Minibinder mutants against a Strongyloidea HEAT repeat protein

The target was a HEAT repeat protein from Strongyloidea.

Target sequence: MVHQNWEALINRFHDEELEVRIEAVKVVAQMVRVSKTFVYRRVRQQMWPLVEKWMREASTHTYSSTSAAYKYQLTILQNIADIFIGIDTVPEDVQMVLKLLSLYTTKMGNPQLKKEAESSKKRLEEYLEEKKKSAEEEMR

Starting binder sequence: MSNFEKRLKEILNAFDKFASLEDKLEFLKALRRFVDVAEKFDNYDLIEEFFGLDPNGDFKEQLERLKKQIDDEEKELEKEIEKEKKKQ

Co-folded model of the target and the binder:
């Protein structure tokens, strides 16, 4: 049952109304907190390609702080670390997300977007280090 | 009980048994805002697909019952959270 509802939610990342996408991201963020890793494939294979493409293209634009586009950028940046940590993602995926975040930390003129991207970058880097430490302990 | 009422309860019952009451409440709040934004943009297919509304039934009546069910579940969780706080 949850898998069928999940498919409907993921399909909303094609929705032309960015306000729908904003609320869909928030639902995904909460869902991974209450239902851990079972959604990994859907986040990684279905949601991420759409979000990444949009965010990469959007990184070169300046939007009004009242626009849906700005709010979507902000919402993604505020939730992306929680989502990928929540699905217990692999180091390769972390590197993939960090690559997108670099567009928002290095050449981003908007200070709030830059701040949120730096916060998410730090959280994902810490997560990556914890994964390395755990893997080394298991090999001992 | 209607199909969508069963489906919402199945979603809530499928949560990780260790998920906190507060996380469940925040999920329901996010879900309610999602229903509201879908309604705002007349994205009825989204609501029907996600919650399993009966396409042969009255959509508006089902939507209002769905909203009430989500709100009632929120209230129950809020009461349960308050009880937990009083034991501390």
């Amino acid at each position: 049952m949850v898998h069928q509802n999940w498919e409907a939610l993921i399909n909303r990342f094609h929705d032309e109304e960015l306000e729908v996408r904003i609320e869909a991201v928030k639902v995904v963020a909460q869902m991974v907190r209450v239902s851990k890793t079972f959604v990994y494939r859907r986040v990684r294979q279905q949601m991420w390609p759409l979000v990444e493409k949009w965010m990469r293209e959007a990184s070169t634009h300046t939007y009004s702080s009242t626009s849906a586009a700005y709010k979507y950028q902000l919402t993604i940046l505020q939730n992306i670390a929680d989502i990928f940590i929540g699905i217990d993602t692999v180091p390769e995926d972390v590197q993939m997300v960090l690559k997108l975040l670099s567009l928002y930390t290095t050449k981003m003129g908007n200070p709030q977007l830059k701040k949120e991207a730096e916060s998410s970058k730090k959280r994902l880097e810490e997560y990556l280090e914890e994964k390395k430490k755990s893997a080394e302990e298991e090999m001992r | 009980m209607s199909n969508f009422e069963k489906r919402l309860k199945e979603i809530l019952n499928a949560f990780d048994k260790f998920a906190s009451l507060e996380d469940k409440l925040e999920f329901l709040k996010a879900l309610r805002r999602f229903v509201d934004v879908a309604e705002k943009f007349d994205n009825y297919d989204l609501i029907e697909e996600f919650f399993g509304l009966d396409p042969n039934g009255d959509f508006k009546e089902q939507l209002e019952r769905l909203k009430k069910q989500i709100d009632d579940e929120e209230k129950e969780l809020e009461k349960e959270i308050e009880k937990e706080k009083k034991k501390q």

All structures and binding effects described here were computed, not measured.

The first mutant carried D16N, in a binder loop where D16 made a backbone-to-backbone hydrogen bond with target V34. The swap was predicted to impair binding relative to the starting design, which remained the current lead. N16 kept that bond and also touched target K36. Losing a negative charge near that lysine may have been the cost.

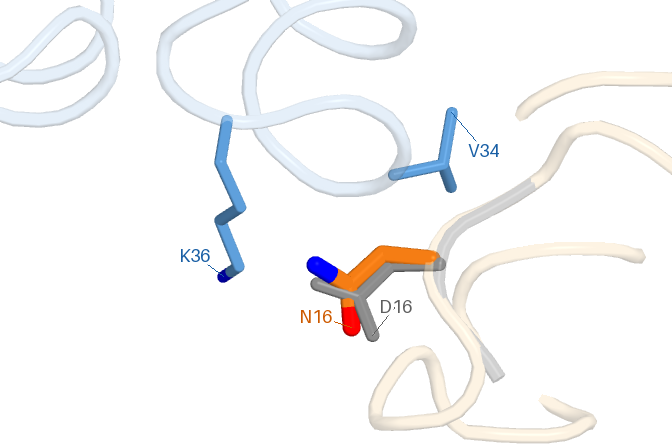
Binder D16N near target V34 and K36, with the old side chain in gray, the new one in orange and target residues in blue. Throughout, dashed lines are the polar contacts of just the one model drawn; the discussion ignores those that don't recur across predictions.

K24Y and F34Y came together in binder helix 2. K24 had only grazed target V34, while F34 lay against target L9, R12, E23, A24 and V27. The pair was predicted to destabilize the complex severely, and no reliable bound structure emerged. A hydroxyl at the enclosed position 34 may have been hard to accommodate, but neither swap was isolated.

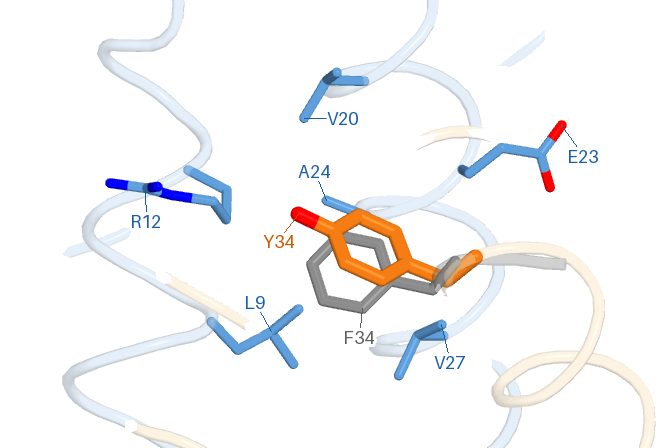
Binder F34Y among target L9, R12, V20, E23, A24 and V27.

D23N removed the charge from a helix 2 residue that formed a salt bridge with target R33. Predicted binding was essentially unchanged, and the swap was not kept. N23 still rested against the arginine, suggesting that the salt bridge added little.

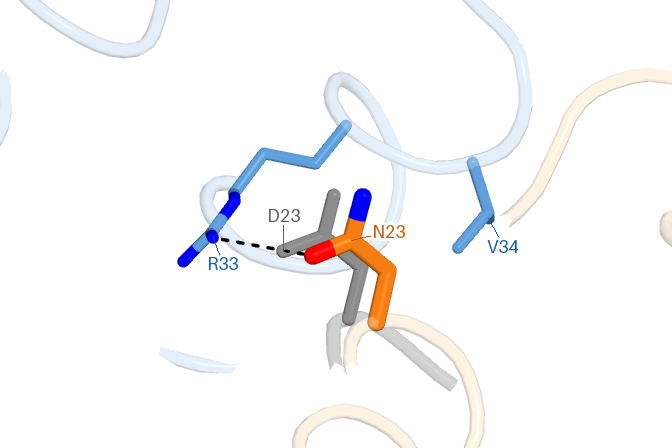
Binder D23N beside target R33 and V34.

The next mutant combined F27Q and R33E in helix 2. Binder F27 had contacted target Q30 and M31, and binder R33 had paired with target E23 while sitting near the like-charged target K26. This was expected to be a much weaker binder than the current lead. It could not be placed reliably, possibly because glutamine lacked the ring's broad nonpolar surface, though the charge reversal near target E23 could also have mattered.

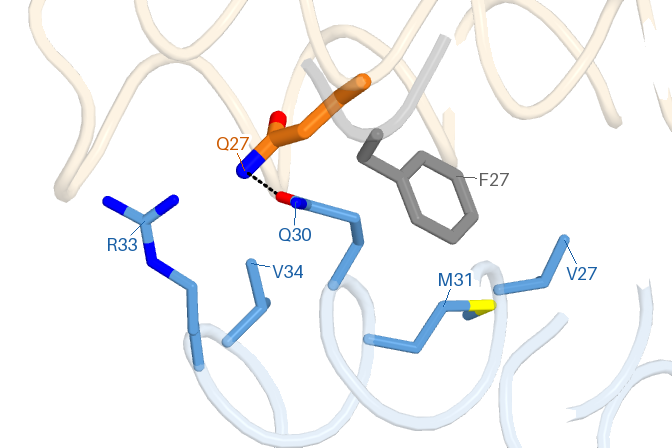
Binder F27Q with target V27, Q30, M31, R33 and V34.

R33G removed the binder side chain that sat by target E23 and K26. The complex was predicted to be about as stable as before, so the arginine stayed. G33 hardly reached target E23, and several contacts shifted elsewhere. Losing an attraction and a repulsion together may have roughly balanced out.

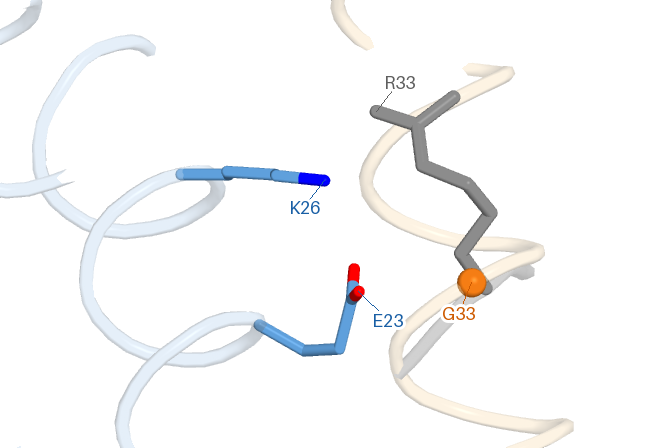
Binder R33G near target E23 and K26.

E26S and F27W changed neighbours in helix 2, where E26 had brushed target Q30 and F27 had covered target Q30 and M31. Together they were predicted to impair binding greatly. There was no dependable pose to inspect. Tryptophan may have been too bulky, although the serine's share was unknown.

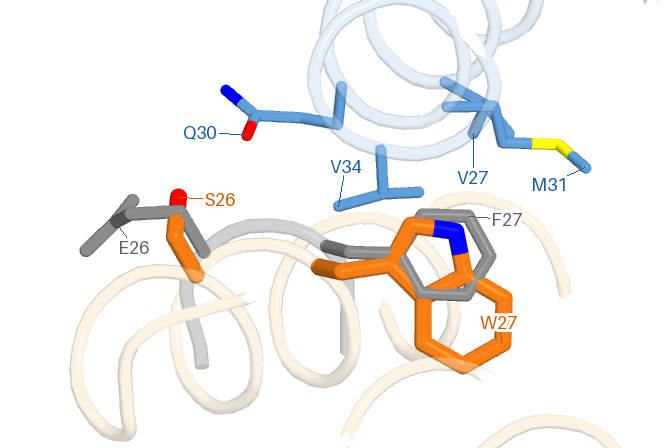
Binder F27W and E26S facing target V27, Q30, M31 and V34.

F34L alone replaced the helix 2 ring that spanned target L9, R12, E23, A24 and V27. It was predicted to stabilize the complex, and this mutant became the current lead. L34 contacted only target E23 and V27, while binder E10 and E49 lost their packing against target M1 and A8, respectively. These losses did not explain the gain. Perhaps the smaller, helix-favoring leucine fitted with less strain.

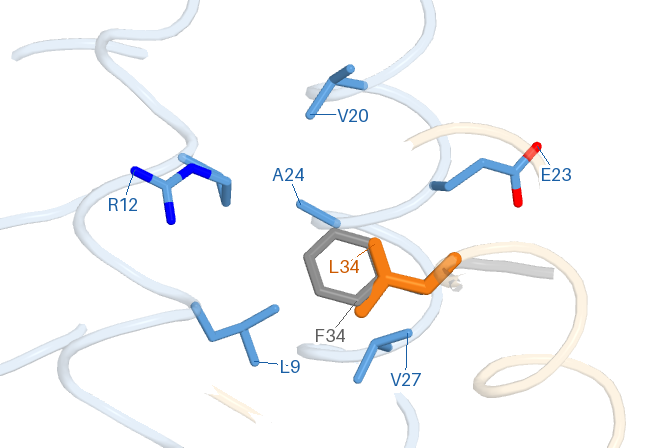
Binder F34L among target L9, R12, V20, E23, A24 and V27.

On that background, E49L and F50R altered helix 3. E49 had formed a salt bridge with target R12. F50 had nestled against target N5, A8, L9 and M31, with a backbone hydrogen bond to N5. A far weaker binder was expected, and its placement was uncertain. Putting a charge into a largely nonpolar patch was a plausible cause, inseparable here from removing the acid.

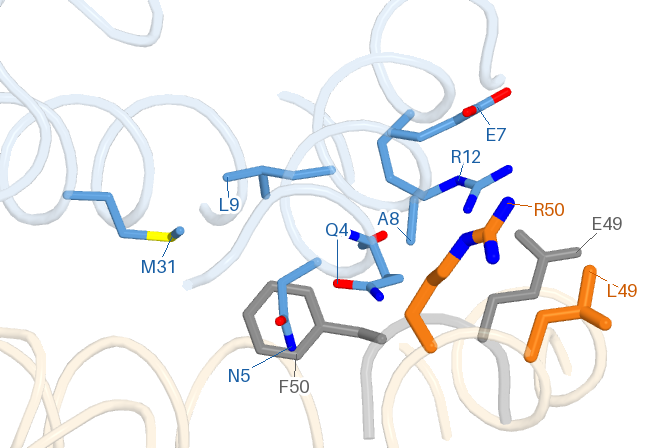
Binder F50R and E49L laid onto the earlier design's pose, near target N5, A8, L9, R12 and M31.

L34Q was paired with F50L. Binder L34 had touched target E23 and V27, and F50 had occupied the patch around target A8 and L9. The swaps were predicted to destabilize the complex greatly, leaving no trustworthy pose. Added polarity at position 34, a smaller side chain at position 50, or both may have undermined hydrophobic packing.

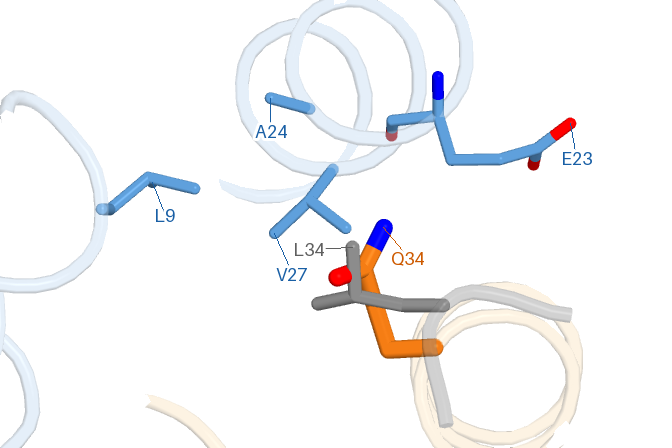
Binder L34Q with target L9, E23, A24 and V27.

F27Y added a hydroxyl to the helix 2 ring lying on target Q30 and M31. Binding was predicted to be impaired. Y27 kept the same partners, so the contacts offered no clear reason. The hydroxyl may have been shielded from water without gaining a hydrogen bond.

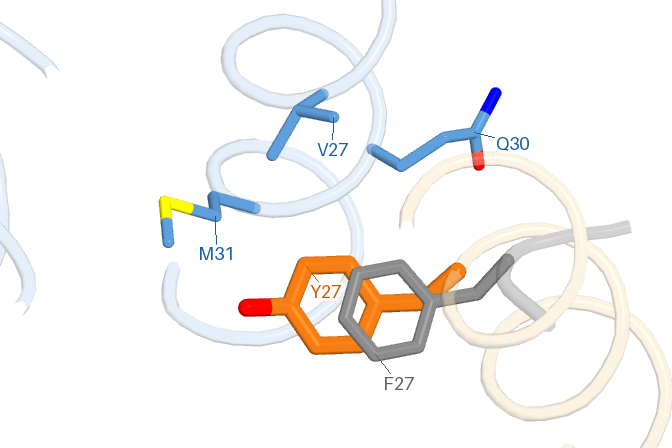
Binder F27Y against target V27, Q30 and M31.

F18A and V37H followed. Binder loop residue F18 had leaned on target V34, and V37 in helix 2 had met target E19, V20 and E23. This mutant was expected to bind much more weakly than the current lead, and its bound arrangement was unresolved. Either swap could have disrupted useful nonpolar contact.

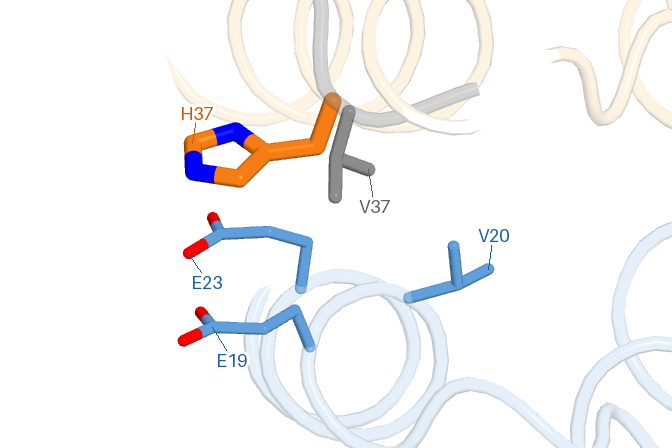
Binder V37H near target E19, V20 and E23.

Another mutant joined A14G in helix 1 with N43K in the loop after helix 2. A14 had made only glancing contact with target V34, and N43 had hydrogen-bonded to target D15. The pair was predicted to improve binding, and both swaps joined F34L in the current lead. G14 remained marginal, while K43 lay along target D15, E17 and V20 and formed salt bridges with target D15 and E16. Elsewhere, binder D45 paired with target R12, and target V34 gained packing from binder F27 and a backbone hydrogen bond with binder D16. A positive charge facing the acidic target loop seemed the likeliest explanation, though the glycine may have contributed.

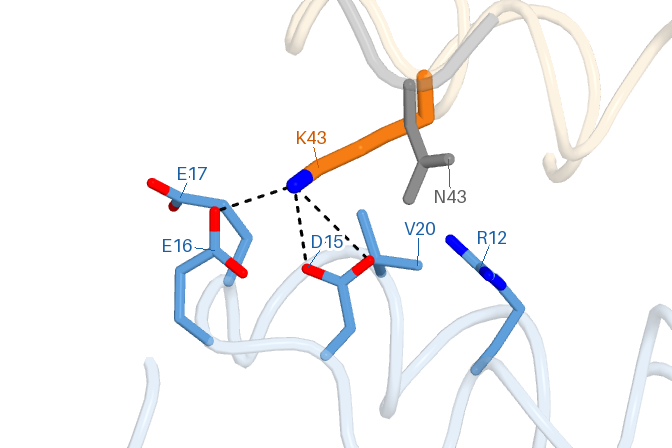
Binder N43K with target R12, D15, E16, E17 and V20.

D23N was then made in this new background, where binder D23 still formed a salt bridge with target R33. No appreciable change in stability was predicted, and D23 was retained. The asparagine touched the arginine without pairing charges, again suggesting a dispensable salt bridge.

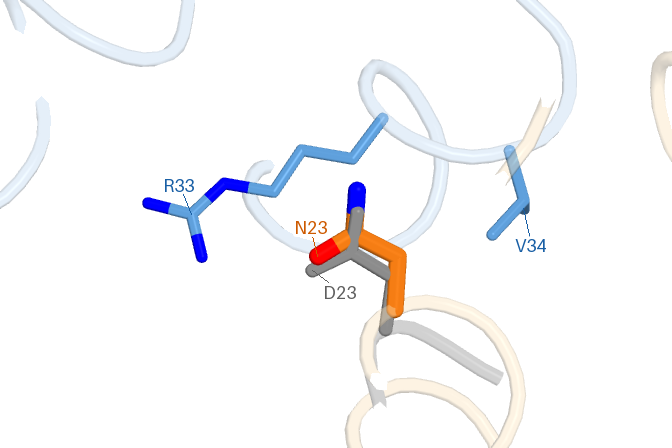
Binder D23N next to target R33 and V34.

V37A and F41K changed the end of helix 2. V37 had contacted target E19, V20 and E23, and F41 had covered target E17, E19 and V20. The result was expected to be a weaker binder. K41 kept the ring's partners and added a salt bridge to target E19, but A37 reached only target E23. Among other shifts, binder F50 lost its hydrogen bond to target N5. The new charge pair apparently could not make up for reduced nonpolar packing.

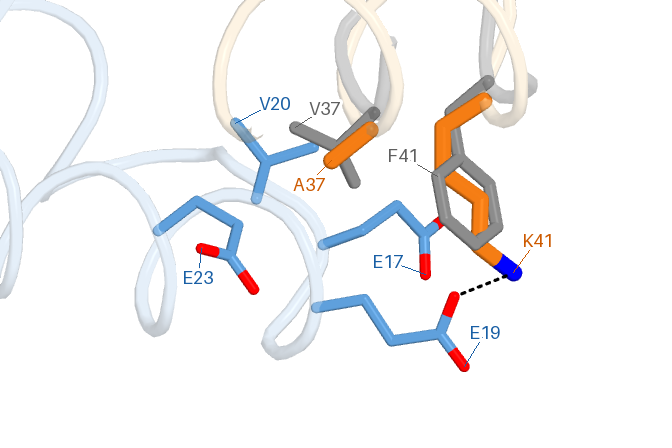
Binder F41K and V37A facing target E17, E19, V20 and E23.

L31D put an acid at a helix 2 position that had scarcely touched target V27. The swap was predicted to destabilize the complex. D31 made similarly little contact, while target N5 gained a hydrogen bond with binder R7 and lost the one with binder F50. The leucine may have supported the binder's own core, where a charge would fit poorly.

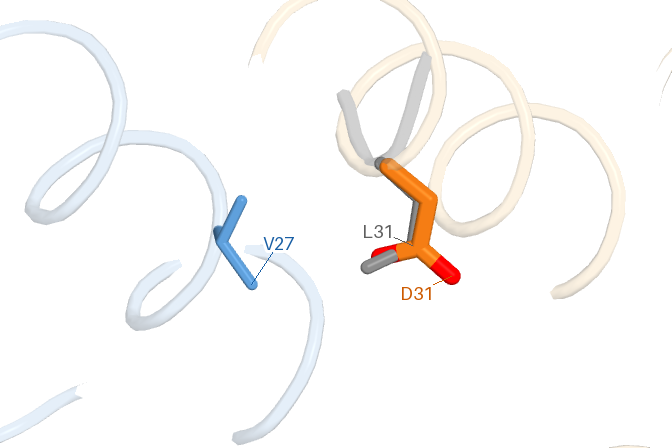
Binder L31D near target V27.

E10Y in helix 1 was combined with L34Y in helix 2. E10 had just reached target M1, and L34 had sat against target E23 and V27. These swaps were predicted to impair binding. Y10 packed against target M1, and Y34 against target L9, R12 and V27. However, binder R7 and K43 lost packing with target Q4 and D15, respectively, and binder D45 lost its salt bridge to target R12. The larger ring at position 34 may have disturbed its surroundings, though it was not tested alone.

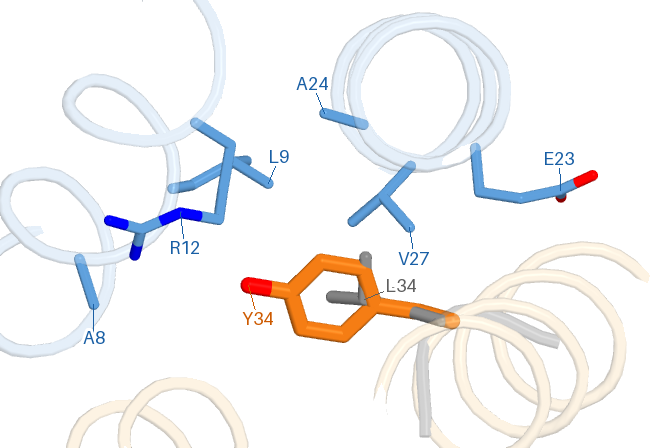
Binder L34Y among target A8, L9, R12, E23, A24 and V27.

The best design overall carried A14G, F34L and N43K. It had a confidently modelled interface and was expected to be a much stronger binder than the starting design.

Final binder sequence: MSNFEKRLKEILNGFDKFASLEDKLEFLKALRRLVDVAEKFDKYDLIEEFFGLDPNGDFKEQLERLKKQIDDEEKELEKEIEKEKKKQ

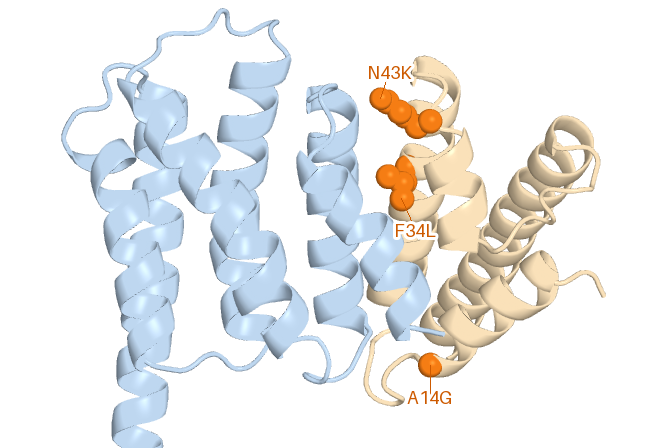
The whole final complex, with the target in pale blue, the binder in pale orange and side chains that differ from the start as orange spheres.

For this target, the predictions favored a nonpolar face on binder helix 2: F27 against target Q30, M31 and V34, leucine at position 34 against target E23 and V27, and V37 and F41 around target V20. Binder F50 extended that face to target N5, A8 and L9. Single swaps supported phenylalanine over tyrosine at 27, leucine over phenylalanine at 34, and leucine over aspartate at 31. The case for V37, F41 and F50 rested on paired swaps.

Around that face, the favored design placed K43 by the acidic target loop at D15 to E17, a swap tested only alongside A14G, and kept D16 near target V34 and K36. The salt bridges from binder D23 and R33 appeared individually dispensable. The predictions argued against making the central nonpolar residues polar, charged or bulkier, and extra contacts alone did not mean better predicted binding.